The surface covered by the nanobody in this study was a stretch of β-strands and their bordering loops, where exposed aliphatic side chains lay beside amides and backbone groups available for hydrogen bonding. It belonged to a DipZ thioredoxin-like C-terminal domain-containing protein from an unclassified member of the Nitrososphaerota. All structures and changes in binding described here were computed predictions, not laboratory observations.

Target sequence, possibly a single domain: MKQDHFYLVGQWKNFSDRMQTVSYNGTIILPYYAKDVHIVAAGSYTDIQILLDGKAIAVNDSGLDLKNGTAHISEHRLYNIVSSEQVGSHILTIIAHQGCQIYTFTFG

Starting nanobody: EVKLVESGGGLVQPGGSLRLSCAASGSTLSMILGGWYRQTPGKQRDLVADINIYGRTYYGDSVKGRFTISRDNTKNTVYLQMNSLKPEDTAVYYCYGLLSNYLLYWGQGTQVTVSS

Co-folded model of the target and the binder:
């Protein structure tokens, strides 16, 4: 997998500024090198479930918007998903529920 | 070598039931997402149902209420219980799995035929 690329699994609609999942388990695979990962997302009371490096994300890596590996998505804003103690190379798996819209990823 | 091993298809009368299974074999990789597409000749594959590693399920509108997807993580296997089958459910059913190596695998397909 290449840095600055992401991979989609499942049914997605492409728009000029965002992607939207059609099914309940729309999946994004995101390799990255960073300490923090944020997403700009929106939806109608939907959510995302998170794996880090193929496993349930640990509490110590969970961003401010995650509770038990889940972020609730409604307002169009930046969501803090991963917040690790140290920078590193990881693979983030985002499983998005129906109607979740993903605009961009940012890394810190 | 990792493979998806499918079983459970066949011929059944309308109103009958079948249970499909799909096992990831040949490794310790976990199934992040597993499910079935189905295809009739001349058409694109349609997502029938899937289930993720957290247990969240999806069902296509035409099968909701009649089909149930489940998983057994100790066997790395997903199951599709297909009840109240209709002639419209006749298709080749393809298991798919996204495993923890981030690769998408497809089964070879299982014929399901619903006919009087």
């Amino acid at each position: 997998m290449k840095q600055d690329h992401f991979y989609l699994v499942g049914q997605w609609k492409n728009f000029s500024d965002r992607m939207q999942t059609v099914s309940y388990n729309g999946t994004i695979i995101l390799p990255y090198y960073a300490k923090d990962v944020h997403i700009v997302a929106a939806g109608s009371y939907t959510d995302i479930q998170i794996l880090l490096d193929g496993k349930a994300i640990a509490v110590n890596d969970s961003g401010l918007d995650l509770k038990n590996g889940t972020a609730h998505i409604s307002e169009h804003r930046l969501y803090n998903i991963v917040s690790s103690e140290q920078v590193g190379s990881h693979i983030l798996t985002i499983i998005a529920h129906q109607g979740c819209q993903i605009y961009t990823f940012t890394f810190g | 070598e990792v493979k998806l091993v499918e079983s459970g298809g066949g011929l059944v009368q309308p109103g009958g039931s079948l249970r499909l299974s799909c096992a990831a074999s040949g490794s310790t990789l976990s199934m992040i997402l597993g499910g079935w597409y189905r295809q009739t000749p001349g058409k694109q594959r349609d997502l029938v149902a899937d289930i993720n590693i957290y247990g969240r399920t999806y069902y296509g509108d035409s099968v909701k209420g009649r089909f149930t997807i489940s998983r057994d993580n100790t066997k790395n296997t997903v199951y599709l219980q297909m009840n109240s089958l209709k002639p419209e459910d006749t298709a080749v059913y393809y298991c798919y799995g996204l495993l923890s190596n981030y690769l998408l695998y497809w089964g070879q397909g299982t014929q399901v035929t619903v006919s009087s």

Residues were numbered sequentially along each chain, not by an antibody scheme. The binder's CDR2 loop made most of the starting contacts, around target Asn25, Gln49 and Leu51, while CDR3 reached target Val9, Ile29 and Ile91. Each mutant was built from, and compared with, the best design so far. Substituted residues always belonged to the binder, and their contact partners to the target.

The first mutant combined Ile53Arg and Tyr54Asp in CDR2. Both original residues lay against target Leu51, and Tyr54 also touched Gln49 and hydrogen-bonded to the Ile50 backbone. Predicted binding was far weaker, and the nanobody could not be placed reliably. Two charged groups were probably poor partners for an exposed leucine.

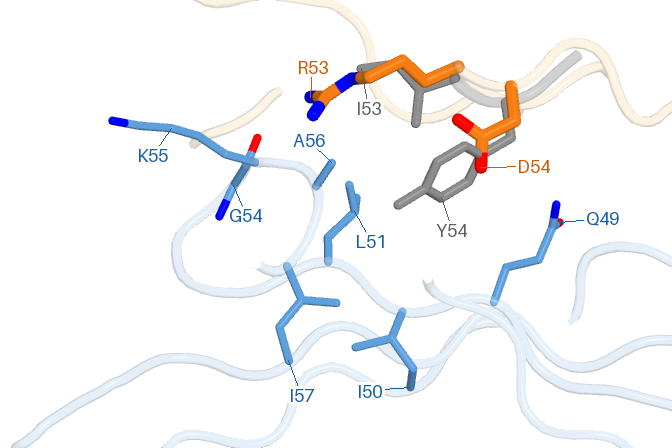
Ile53Arg and Tyr54Asp laid onto the earlier pose, with old side chains gray, new ones orange, and target residues, including Gln49, Ile50 and Leu51, blue. These views use one predicted model apiece and draw its polar contacts as dashes; a bond that most other predictions lack is treated as absent in the text.

Tyr54Trp enlarged the ring beside target Leu51, while Tyr58Met replaced a CDR2 ring resting on Ser23 and Tyr24. The modelled interface deteriorated sharply. Met58 kept both neighbors and Trp54 reached Ile95, but the hydrogen bond to Ile50 disappeared, as did one from binder Arg56 to the target Tyr24 backbone. Extra packing apparently could not replace these polar links.

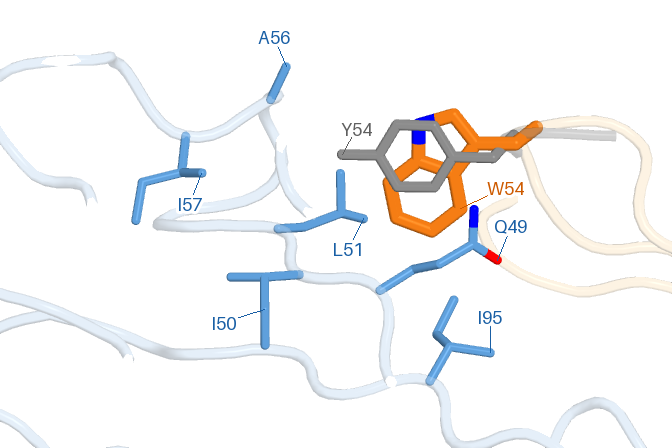
Tyr54Trp beside target Gln49, Ile50, Leu51 and Ile95.

Leu33Thr altered a CDR1 contact with target Asn25, and Tyr58Trp the contact with Ser23 and Tyr24. The pair was expected to reduce affinity. Thr33 only grazed Asn25, and Trp58 retained just Tyr24. Binder Arg56 also lost its backbone hydrogen bond to Asn25, and binder Leu98 left Ile29, suggesting a generally looser fit.

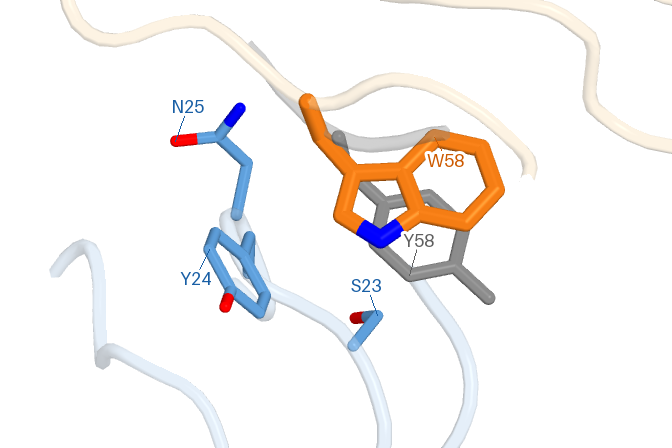
Tyr58Trp with target Ser23, Tyr24 and Asn25.

Arg56Tyr and Tyr102Trp changed CDR2 and CDR3 together. Arg56 had formed a salt bridge with target Asp47, hydrogen-bonded to Tyr24, Asn25 and Gln49, and leaned on His97. Tyr102 had nestled among Met1, Ile29 and Ile91 while bonding to the Gly54 backbone. The combination was computed to be highly unfavorable. No dependable complex emerged, perhaps because both polar networks were disturbed at once.

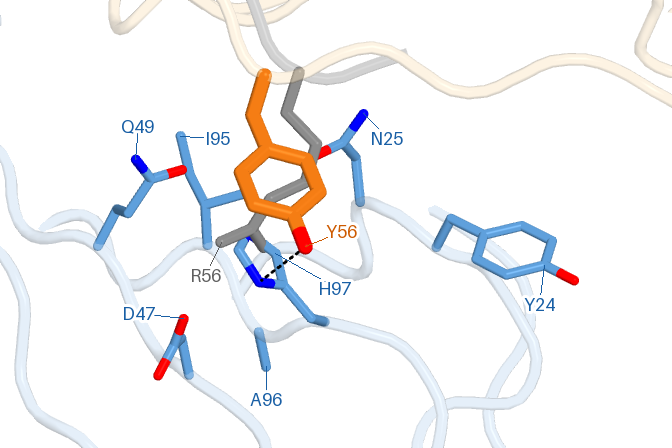
Arg56Tyr among target Tyr24, Asn25, Asp47, Gln49 and His97.

Arg56Leu exchanged the same arginine for a hydrocarbon, and Ile32Trp enlarged a CDR1 residue that skimmed target Thr93 and Ile95. This was predicted to diminish binding greatly, and the binder's position became uncertain. Crowding by the indole or the loss of polar contacts could have been responsible.

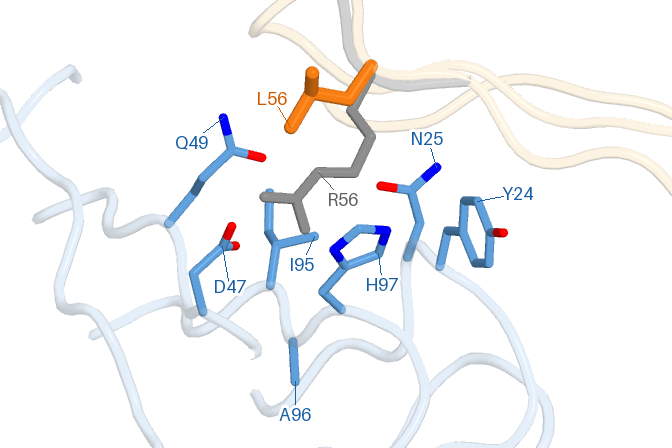
Arg56Leu laid onto the earlier pose, near target Tyr24, Asp47 and Gln49.

Leu33Pro and Tyr54Ala replaced the leucine on target Asn25 and the tyrosine along Gln49, Ile50 and Leu51. Predicted binding was much weaker, with no well-defined arrangement of the partners. Alanine presumably could not span the space the ring had filled, and proline may have distorted CDR1.

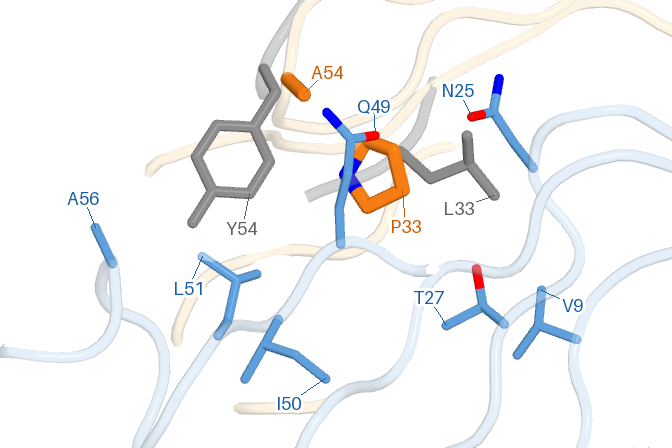
Leu33Pro and Tyr54Ala laid onto the earlier pose, near target Asn25, Gln49 and Leu51.

Asp50Thr changed a CDR2 hydrogen-bond partner of target Asn25, while Tyr54Val changed the ring against Gln49 and Leu51. Together they were expected to reduce affinity severely. The new contacts could not be assigned, but short, branched side chains plausibly lacked the reach of the originals.

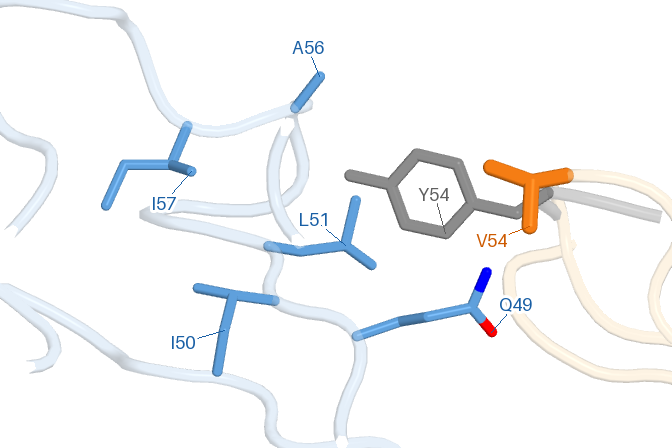
Tyr54Val laid onto the earlier pose, beside target Gln49, Ile50 and Leu51.

In CDR3, Leu99Phe affected a residue without a persistent target partner, and Leu104His one that brushed Val9. The modelled interface deteriorated. His104 settled against Val9 and Phe99 remained unengaged, while binder Arg56 lost its bond to the Tyr24 backbone. The local contacts offered no clear explanation.

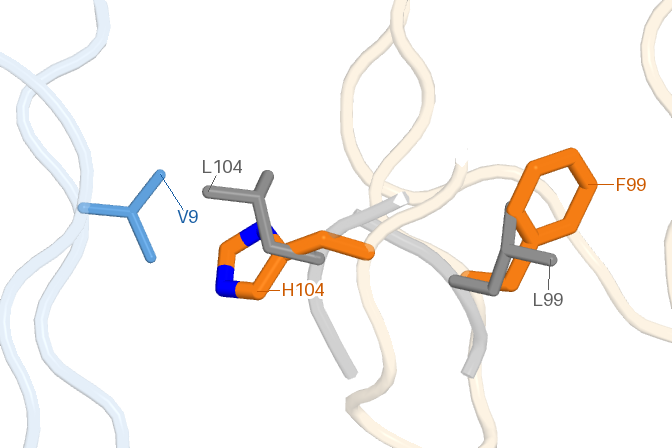
Leu99Phe and Leu104His with target Val9.

Asn52Gln lengthened a CDR2 amide that hydrogen-bonded to target Asn25 and Gln49 and touched Ile95, and Tyr58Thr removed the ring on Ser23 and Tyr24. This mutant was computed to be strongly unfavorable and gave no trustworthy binding geometry. A misaligned amide, lost aromatic packing or both may have contributed.

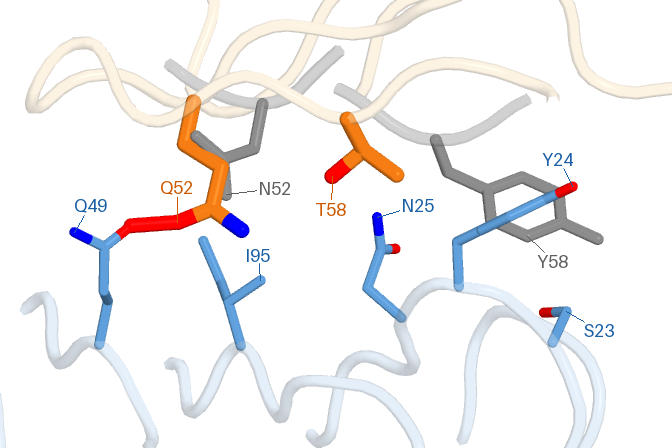
Asn52Gln and Tyr58Thr near target Tyr24, Asn25, Gln49 and Ile95.

Arg56Thr shortened the residue linking target Tyr24, Asn25, Asp47, Gln49 and His97, while Leu104Glu put a charge at the glancing contact with Val9. The pair was predicted to boost binding, and both substitutions were carried forward, displacing the starting design. Thr56 kept only the hydrogen bond to Gln49, Glu104 hardly met Val9, and some packing on Asn25 and Ile29 was lost. Binder Tyr54, however, gained contacts with target Ala56 and Gly69 and a hydrogen bond to the Ile57 backbone. A smaller neighbor may have let this tyrosine seat more fully, outweighing the lost salt bridge.

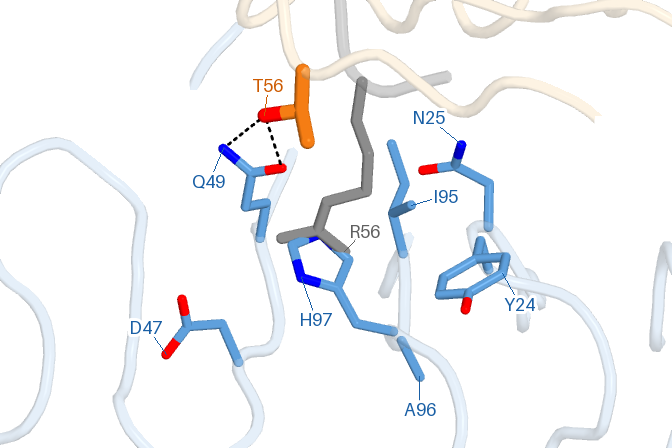
Arg56Thr among target Tyr24, Asp47, Gln49 and His97.

On this new background, Tyr102Trp replaced the ring that touched target Ile29 and Ile91 and bonded to Gly54, and Glu104Val replaced the glutamate near Val9. Predicted binding was far weaker. Trp102 added Met1 and Asp53 as neighbors and Val104 met Val9, but the Gly54 bond vanished, and binder Tyr54 lost its hold on Ile57 and Gly69. Hydrogen bonds to the backbone seemed to matter more than added nonpolar surface.

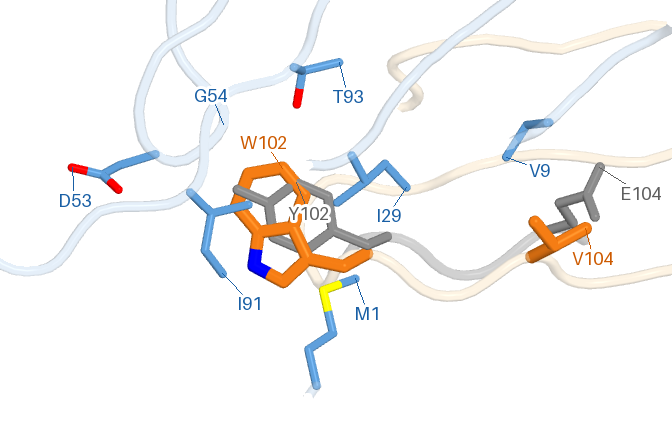
Tyr102Trp and Glu104Val with target Val9, Ile29, Gly54 and Ile91.

Tyr54Gln exchanged the tyrosine, now bonded to the backbone at target Ile50 and Ile57, for a flexible amide, and Glu104Ala trimmed the side chain near Val9. A large reduction in affinity was expected, and no convincing complex formed in the model. Glutamine can hydrogen-bond, but it probably lacked the flat, rigid surface that suited this site.

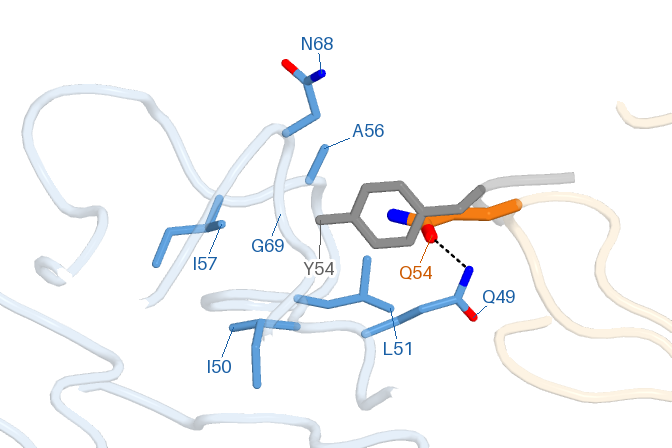
Tyr54Gln near target Ile50, Ala56, Ile57 and Gly69.

Asp50Glu lengthened one hydrogen-bond partner of target Asn25, while Asn52Thr shortened another, which also engaged Gln49 and Ile95. The modelled interface improved, and this mutant became the best design so far. Glu50 held Asn25, whereas Thr52 released it but kept the Gln49 bond and the Ile95 contact. Binder Tyr58 now rested on Asn25 and His97, and framework Leu47 reached target Tyr24. Dividing the two target amides between a longer acid and a compact hydroxyl residue may have let the surrounding side chains fit more closely, although neither substitution was tested alone.

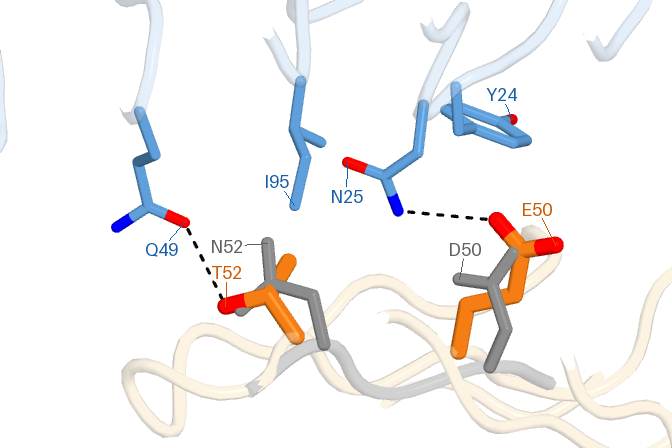
Asp50Glu and Asn52Thr with target Tyr24, Asn25, Gln49 and Ile95.

Tyr54Val and Tyr102Trp then replaced both tyrosines bonded to the target backbone, the former at Ile50 and Ile57, the latter at Gly54. They were predicted to diminish binding markedly. Val54 touched Leu51 and Ala56, and Trp102 lay among Met1, Ile29, Asp53 and Ile91, but neither made those bonds. Packing elsewhere was rearranged, apparently without compensating.

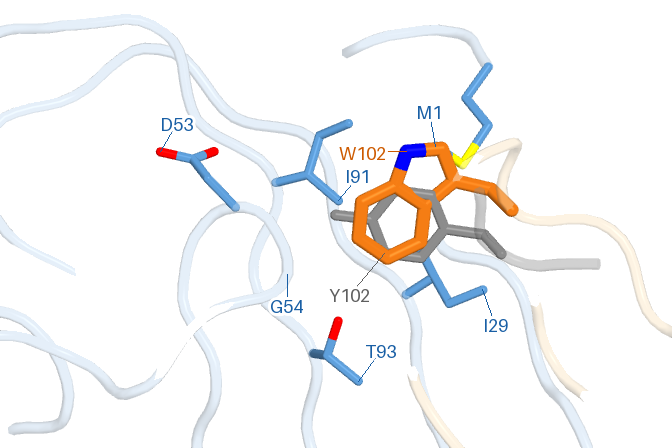
Tyr102Trp among target Met1, Ile29, Asp53, Gly54 and Ile91.

Ile32Phe enlarged a residue that by now lay on target Leu51, and Tyr54Lys replaced the ring against Gln49, Ile50, Ala56 and Gly69. The change was computed to be very unfavorable, leaving the binding orientation unresolved. Lysine offered length without an aromatic face, and partly burying its charge may have been costly, as may the added bulk at position 32.

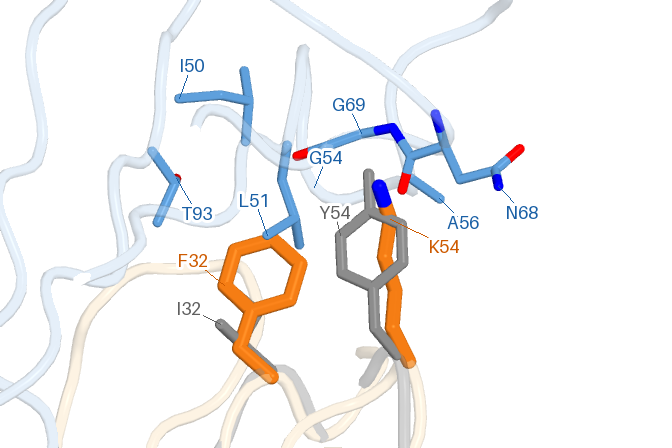
Ile32Phe and Tyr54Lys laid onto the earlier pose, near target Ile50, Leu51, Ala56 and Gly69.

Thr52Tyr put a ring where threonine had bonded to target Gln49 and touched Ile95, and Tyr59Trp altered a CDR2 residue in faint contact with Tyr24. The modelled interface deteriorated substantially. Tyr52 kept both neighbors but no hydrogen bond, and Trp59 found no lasting partner. Binder Tyr37 gained Tyr24, yet binder Tyr58 left Asn25 and Tyr102 lost Gly54 and Ile91, as though the extra bulk had shifted the nanobody.

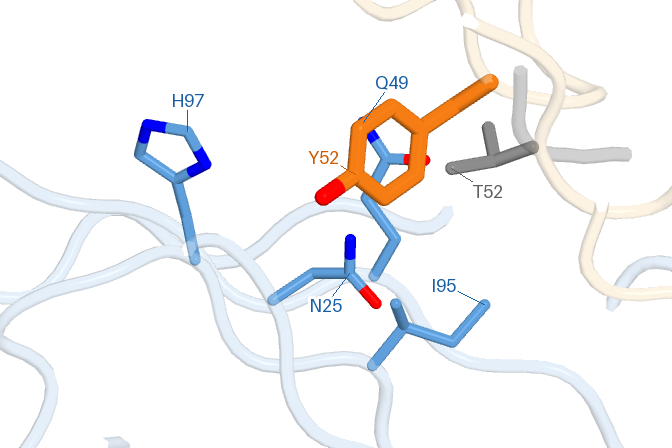
Thr52Tyr with target Asn25, Gln49, Ile95 and His97.

Tyr54Trp and Tyr58Phe kept aromatic rings at the site bonded to target Ile50 and Ile57 and at the site covering Asn25 and His97. Predicted binding was much weaker. Phe58 preserved its contacts, whereas Trp54 lay against Gln49, Ile50 and Ala56 without either backbone bond, and binder Leu33 left Asn25. Aromatic character alone seemed insufficient at position 54.

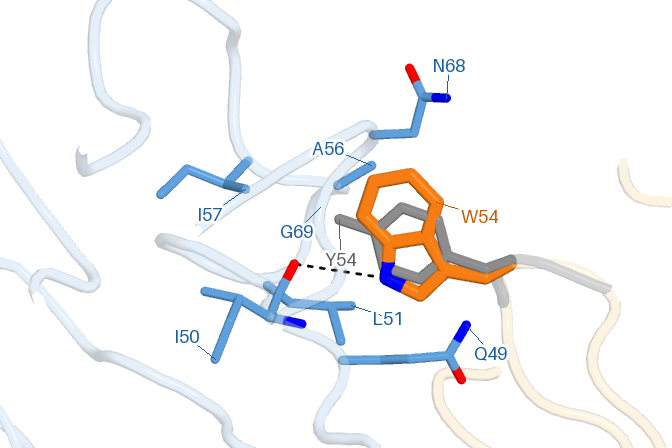
Tyr54Trp beside target Gln49, Ile50, Ala56 and Ile57.

Thr56His replaced a hydrogen-bond partner of target Gln49, and Tyr58Trp enlarged the ring on Asn25 and His97. These substitutions were expected to reduce affinity. His56 touched Gln49 and His97 without the bond, and Trp58 kept the same partners. Binder Tyr54 regained Leu51, while binder Leu33 lost Asn25. Trading a directional bond for simple contact was a plausible cost.

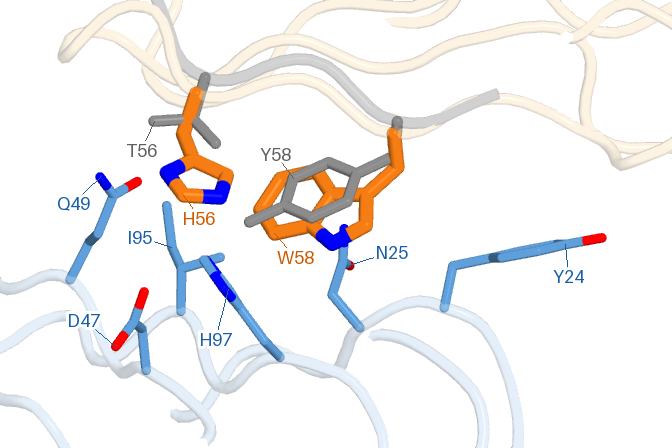
Thr56His and Tyr58Trp near target Asn25, Gln49 and His97.

Tyr54Asp and Tyr102Trp exchanged the tyrosines attached to the backbone at target Ile50, Ile57 and Gly54. The pair was computed to be strongly unfavorable, and the complex was too uncertain to interpret. A short carboxylate and a bulky indole probably could not reproduce the geometry of the two phenols.

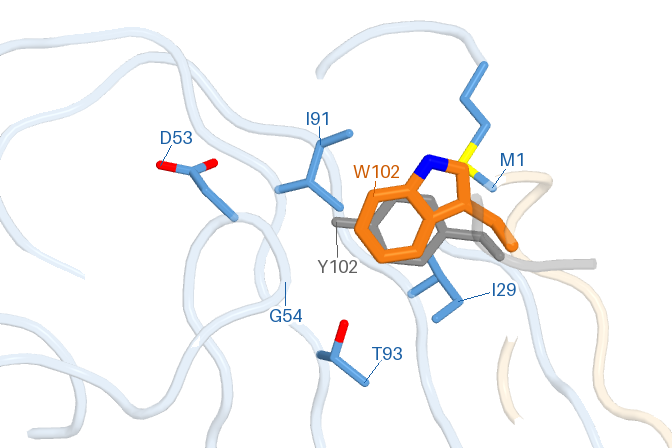
Tyr102Trp with target Met1, Ile29, Gly54 and Ile91.

The best design overall carried Asp50Glu, Asn52Thr, Arg56Thr and Leu104Glu. Its interface was modelled with confidence, and its predicted binding was far stronger than that of the starting nanobody.

Final nanobody: EVKLVESGGGLVQPGGSLRLSCAASGSTLSMILGGWYRQTPGKQRDLVAEITIYGTTYYGDSVKGRFTISRDNTKNTVYLQMNSLKPEDTAVYYCYGLLSNYLEYWGQGTQVTVSS

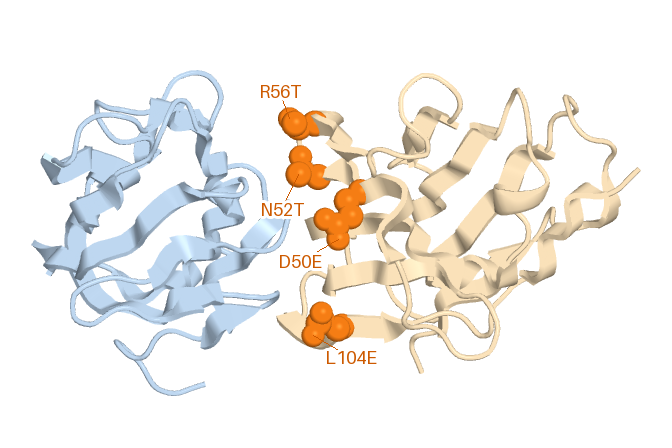
The whole final complex, with the target pale blue, the binder pale orange, and side chains that differ from the start as orange spheres.

The predictions favored a binder with tyrosines at positions 54 and 102, each combining ring packing with hydrogen bonding to the target backbone, at Ile50 and Ile57 for the former and Gly54 for the latter. They also favored compact threonines at 52 and 56 facing target Gln49, glutamate at 50 reaching Asn25, and tyrosine at 58 across Asn25 and His97. Aliphatic binder residues completed the interface, with Ile32 and Ile53 on target Leu51, Leu33 on Asn25, Leu47 on Tyr24 and Leu98 on Thr27. Glutamate at 104 was accommodated beside target Val9, though its own contribution was unclear.

Because substitutions always came in pairs, these preferences remained inferences. The clearest change to avoid was replacement of Tyr54 or Tyr102, even by tryptophan, since every such mutant had far weaker predicted binding. Bulky replacements at 32, 52 and 56, and tryptophan at 58, also appeared only in disfavored mutants. On this surface, the predictions generally rewarded well-placed hydrogen bonds and a close fit over larger side chains.